The starting design is a 64-residue helical minibinder that lays its first helix across the strands, helices and loops of its target, a YCII-related domain-containing protein from Actinomycetes.

Target sequence: MRFMLLLKGDPQVDATEGVAADAVAGPLPPTELIQGMNDYMAELVKAGVLLAAEGLFDSSQGARVVYANGRKSVVDGPFAEAKELVAGFYMIQVSSKEEAIEWAKRCPVELAVQGTNQEAVIEIRQVAEMDELPTATPEQIEEERRLREQLPS

Starting design: SEALSRQTNATFMVLLFAQRRARQGLMTETYIQRAAKLLRENGVPERKVREFERLFREKLAEQQ

Predicted structure:
């Protein structure tokens, strides 16, 4: 089973009044966050469960292609709901949802929101496998295999 | 490798914080230089550090 661990939320500091640490110079990731994320990724690799990991720029660097009224158009970011967009992800190969949840709990995301009222959210989503879809035909399954063979390794 | 993993995670974490700073309209040249230093300390190649600096100097100019 493949799962996406989606790192969500805006770790933007809704600083309580009077919390001014780094207010003049501005916060950077603490050393323990960088070390914790490095150790976490190393654990995923050592366990042989990591398939992919990437960080994403926010929607100000993105765009949408929109099909409407018989035409396609491009809408550049930022988008109004951008604070709910994915900041990064891991894709993992595990035996169950419960195993995916345990891996998500080990991610040290709390270090990104220390001293704030913000939440750090990891959303766990199962990857749909074509041969597991109730409506998938043999032709659709075979076409998926053919196309996947053309992907760069 | 551990070196590549450290570069990737440092880049990701610095980008996350710098993008938040820019959305707040609080970007400064001093912040950009501090962030670039942190990237270099974590082994991020100079070309990628210069790309980071260009991006956030553009965001700084947009604040004006």

On binder helix 1, F12 and L16 face the target's strands, N9 meets the target helix carrying M37 and N38, and M13 and F17 lie near target P29 and L33. Helix 2 follows the target loop from G26 to P29, and helix 3 sits beside target F57 and Q61. All structures here are models, and every effect on binding is computed from them rather than measured. Each mutant is made from, and compared with, the best design so far, called the parent.

Once R23A is introduced, the binder is predicted to hold neither more tightly nor more weakly. R23, on helix 1, has no stable partner in the starting design. Alanine touches target P11, while binder K59 loses its hydrogen bond to target S60. The long, charged side chain seems dispensable in this background, and the parent stays as it is.

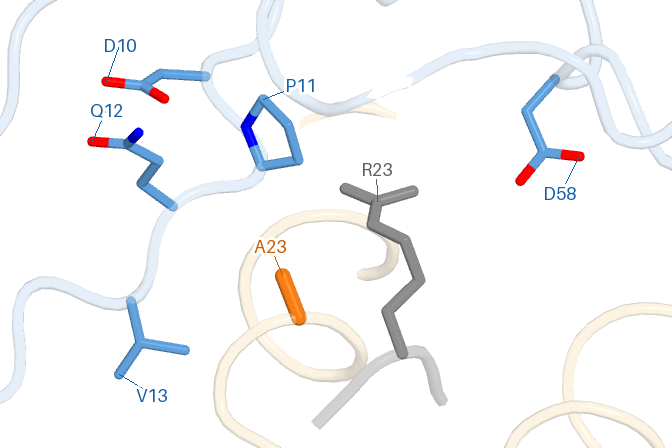
R23A near target D10, P11, Q12, V13 and D58, with the old side chain gray, the new one orange and target residues blue. In every panel, a dashed line is a polar contact in that particular model; the description keeps to bonds found in a majority of the models.

Applied to this binder, L55V is predicted to be beneficial for binding. Valine on helix 3 rests against target F57 and Q61, as leucine does, but contacts appear elsewhere: binder F56 reaches target F57, binder R54 hydrogen-bonds to target Q61, and binder T8 meets target M41. The shorter side chain may let its neighbours settle closer to the surface. This mutant becomes the parent.

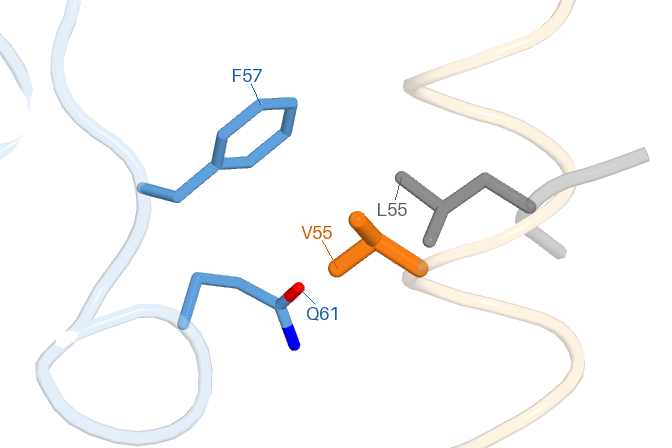
L55V beside target F57 and Q61.

For R23K, the predicted binding outlook is neutral. In the new parent, binder R23 hydrogen-bonds to the backbone of target K83 and leans on target L85. Lysine keeps the bond and gives up the L85 contact, which apparently counts for little. The change is not carried forward.

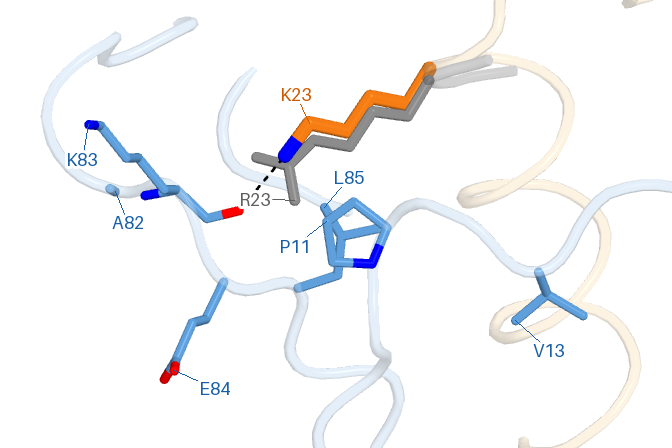
R23K with target P11, V13 and A82 to L85.

With F17I in place, the binder is expected to bind more weakly. The F17 ring on helix 1 spreads over target P27, L28, P29, L33 and A112, whereas isoleucine reaches only P29. Both residues are hydrophobic, so the loss probably reflects the breadth and reach of the aromatic ring. The parent keeps F17.

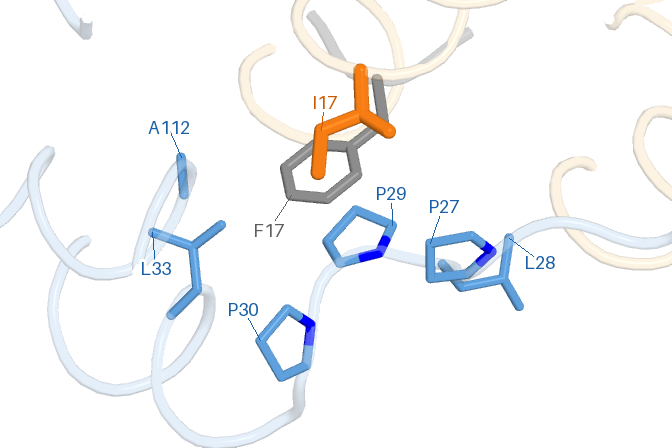
F17I among target P27 to P30, L33 and A112.

M13Y is predicted to be strongly detrimental to binding. Tyrosine at this helix 1 position touches the same target residues as methionine, P29, L33 and M37, but the binder shifts its pose. Binder N9 loses a hydrogen bond to target Y90, and binder F12 leaves target A53 and E54, although some new contacts form, including F12 with target A87. A bulky, rigid ring seems to fit only by displacing the helix, and M13 stays.

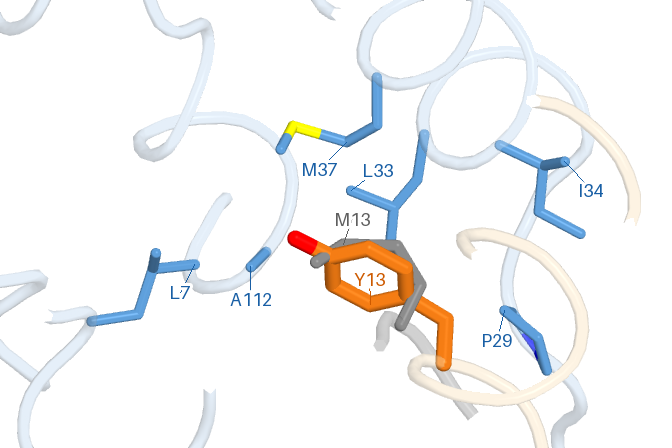
M13Y with target L7, P29, L33, I34, M37 and A112.

The computed binding outlook for L16K is strongly negative. Binder L16 lies against A87 on a target strand. Lysine trades that contact for a hydrogen bond to the backbone of target K8, and further along helix 1, T8, N9 and F12 lose contact with target M41, N38 and A53, respectively. The new bond probably cannot repay the cost of bringing a charge into this site. The change is dropped.

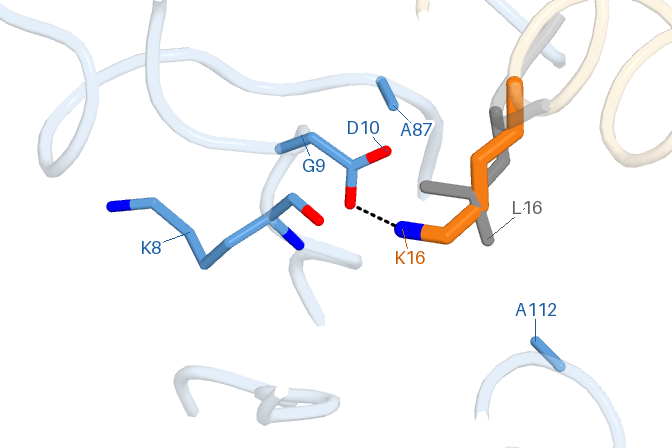
L16K near target K8, G9, D10, A87 and A112.

Once L15K is introduced, predicted binding becomes far weaker. In the parent, L15 on helix 1 covers target G55, L56 and F57, where a strand runs into a loop. The mutant cannot be placed reliably on the target, so there are no new contacts to compare. A likely reason is that this nonpolar patch offers a charged amine nothing in return for the water it must shed. L15 is retained.

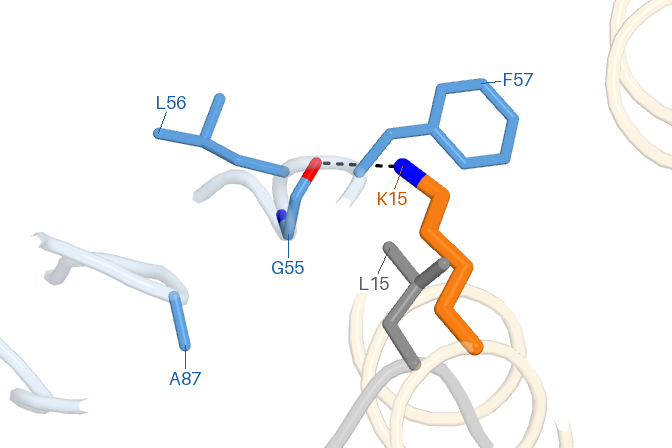
L15K with target G55, L56, F57 and A87.

Applied to the parent, Y31M is predicted to harm binding. Y31 on helix 2 lies along target G26, P27 and L28 and hydrogen-bonds to the P27 backbone. Methionine still touches P27 but has no hydroxyl to offer, and binder R34 also loses its bonds to the backbone of target A25 and G26. Tyrosine may steady this loop for its neighbour as well as gripping it directly, and the parent keeps it.

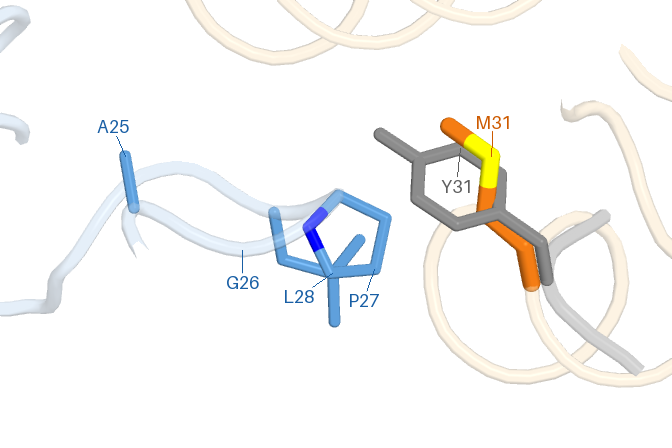
Y31M alongside target A25, G26, P27 and L28.

For M13V, the modelled binding outlook is negative. Valine keeps target P29 and L33 but falls short of target M37. Binder V14 and F17 also lose touch with target P29 and P27, respectively. Taken with M13Y, this suggests that the site needs both length and flexibility, with a short side chain costing less than a bulky one. Methionine remains.

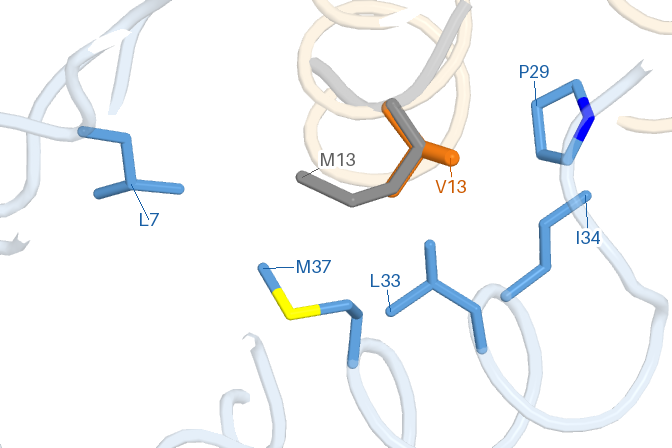
M13V with target L7, P29, L33, I34 and M37.

With A35T introduced, the binder is expected to bind about as well as before. Alanine and threonine alike only graze target L28 from helix 2, and binder V14 loses its contact with target P29 at no evident cost. There appears to be room for a slightly larger residue here, but little to gain. The parent is unchanged.

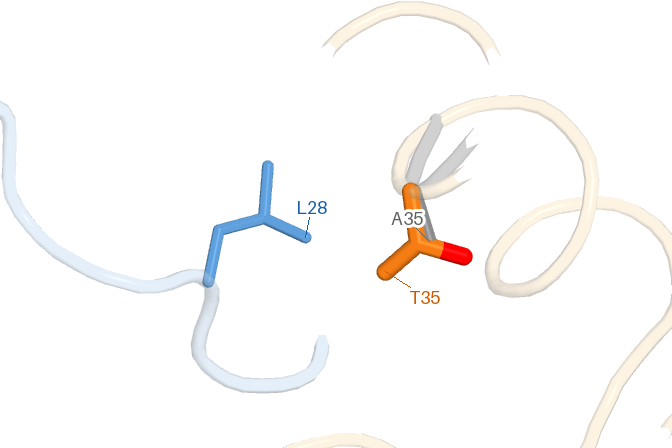
A35T near target L28.

F52E is predicted to be highly detrimental to binding the target. F52 on helix 3 makes only glancing contact with target F57, and the mutant has no dependable bound pose, so direct contacts do not explain a loss this large. The ring may support the binder's own hydrophobic core, where a carboxylate would be disruptive. F52 stays.

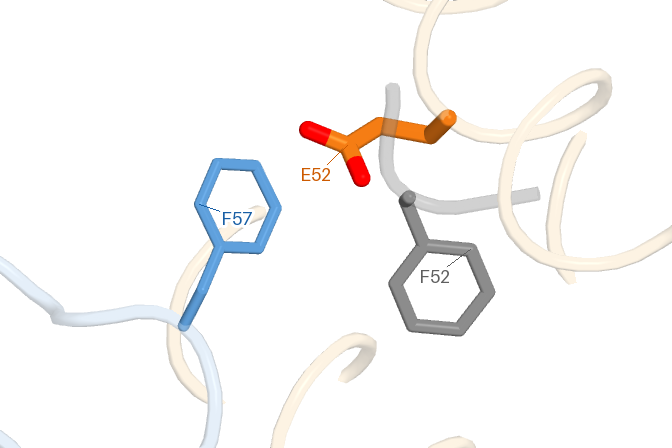
F52E near target F57.

The predicted binding outlook for N9M is strongly negative. Binder N9, on helix 1, hydrogen-bonds to the backbone of target M37 and to target N38 and Y90. Methionine lies against target M37, N38 and M41 but makes none of those bonds, and binder T8 and F12 both come away from target A53. The small amide probably fixes the helix in position in a way that nonpolar contact cannot. The parent keeps N9.

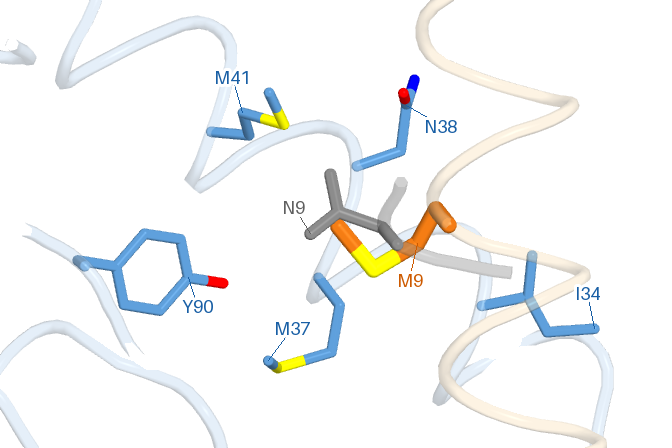
N9M with target I34, M37, N38, M41 and Y90.

Once F12M is introduced, the design is predicted to become a tighter binder. Binder F12 spans L7, A53, E54, G55, G88, F89 and Y90 on the target's strands. Methionine keeps only A53, E54, G88 and Y90, and binder T8 loses target M41, so the contacts do not account for the gain. A flexible chain may simply sit against the strands with less strain. F12M joins L55V in the parent.

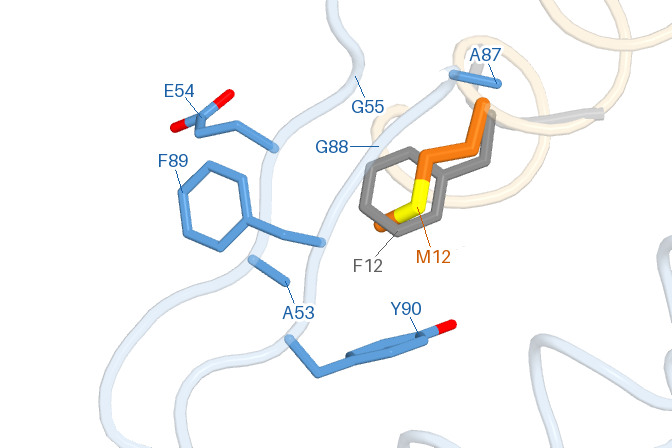
F12M against target A53 to G55 and A87 to Y90.

Applied to this parent, E58R is predicted to be neutral for binding. E58 on helix 3 just brushes target Q61, and arginine finds no lasting partner. A few contacts lapse elsewhere, including binder R20 with target Q118. Tolerance of a charge reversal suggests that the position mostly faces solvent. The change is not kept.

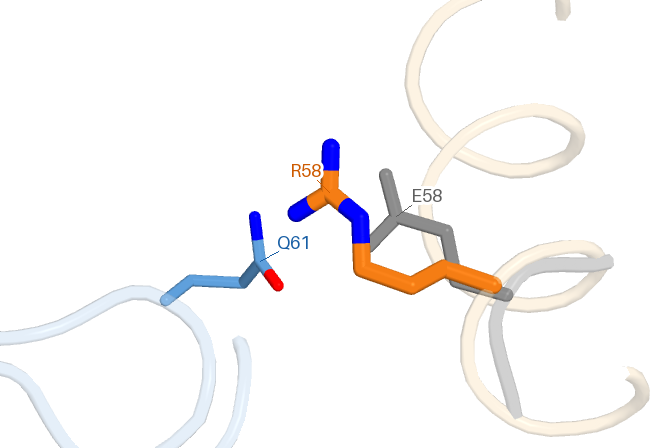
E58R near target Q61.

For L16Q, the computed binding outlook is neutral. Glutamine preserves leucine's contact with target A87, and binder R21 gains a hydrogen bond to the backbone of target V24. The site evidently accepts a polar residue, so the trouble with L16K may be its charge or length, although that mutant has a different parent. L16 remains.

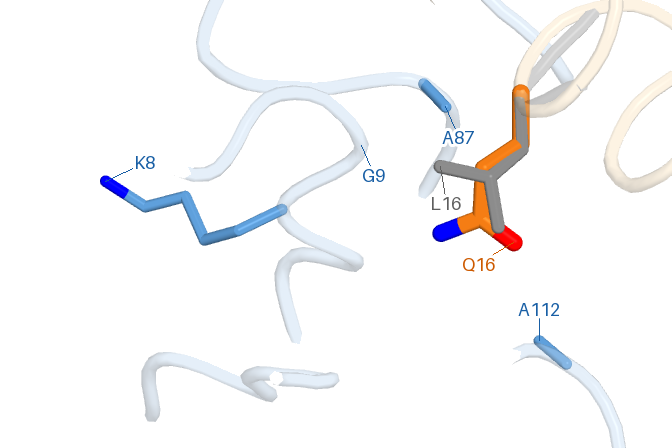
L16Q with target K8, G9, A87 and A112.

With S5I in place, the binder is expected to bind more tightly. Near the start of helix 1, serine touches only target M41. Isoleucine stretches across N38, M41 and A42 on the same target helix, and binder T8 regains its contact with M41. The larger hydrophobic side chain plausibly covers surface that serine leaves open. The change is carried forward.

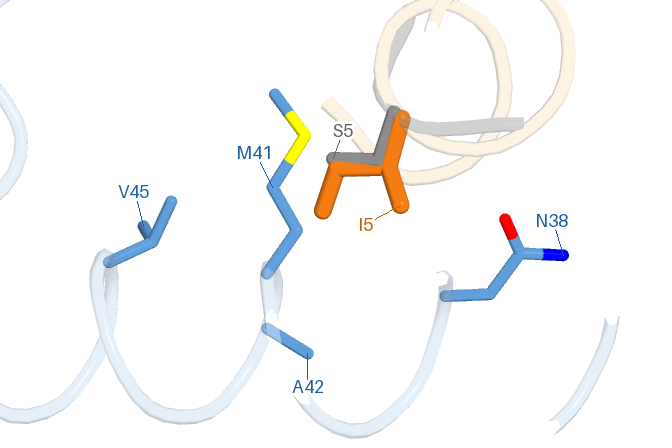
S5I beside target N38, M41, A42 and V45.

The best design in the series carries S5I, F12M and L55V. Its predicted binding is far better than that of the starting design, and its interface is modelled with confidence.

Final design: SEALIRQTNATMMVLLFAQRRARQGLMTETYIQRAAKLLRENGVPERKVREFERVFREKLAEQQ

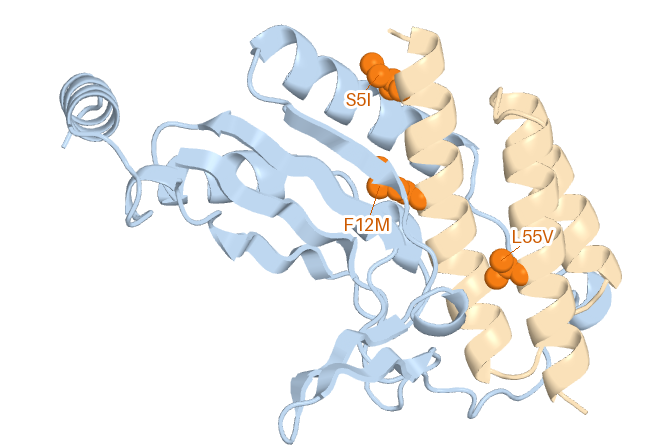
The final complex, with the target pale blue, the binder pale orange and the side chains that differ from the start as orange spheres.

Against this target, the predictions favor an interface carried by binder helix 1, with side chains matched in shape as well as polarity. They favor isoleucine over serine at position 5, against target M41 and A42, and a hydrogen-bonding asparagine at 9, between target M37, N38 and Y90. Flexible methionine fares best among the residues tried at 12, over the strands, and at 13, reaching target M37. Leucine suits position 15 beside target F57, and an aromatic ring suits 17 around target P29. On the flanking helices, they favor tyrosine at 31 for the backbone of target P27, phenylalanine at 52 and a compact valine at 55.

The changes to avoid, by the same predictions, are lysine at binder positions 15 and 16, glutamate at 52, a bulky or short residue at 13, and removal of the amide at 9 or the rings at 17 and 31. Binder positions 23, 35 and 58 tolerate the changes tried, as does 16 with uncharged glutamine, but none of these improves predicted binding.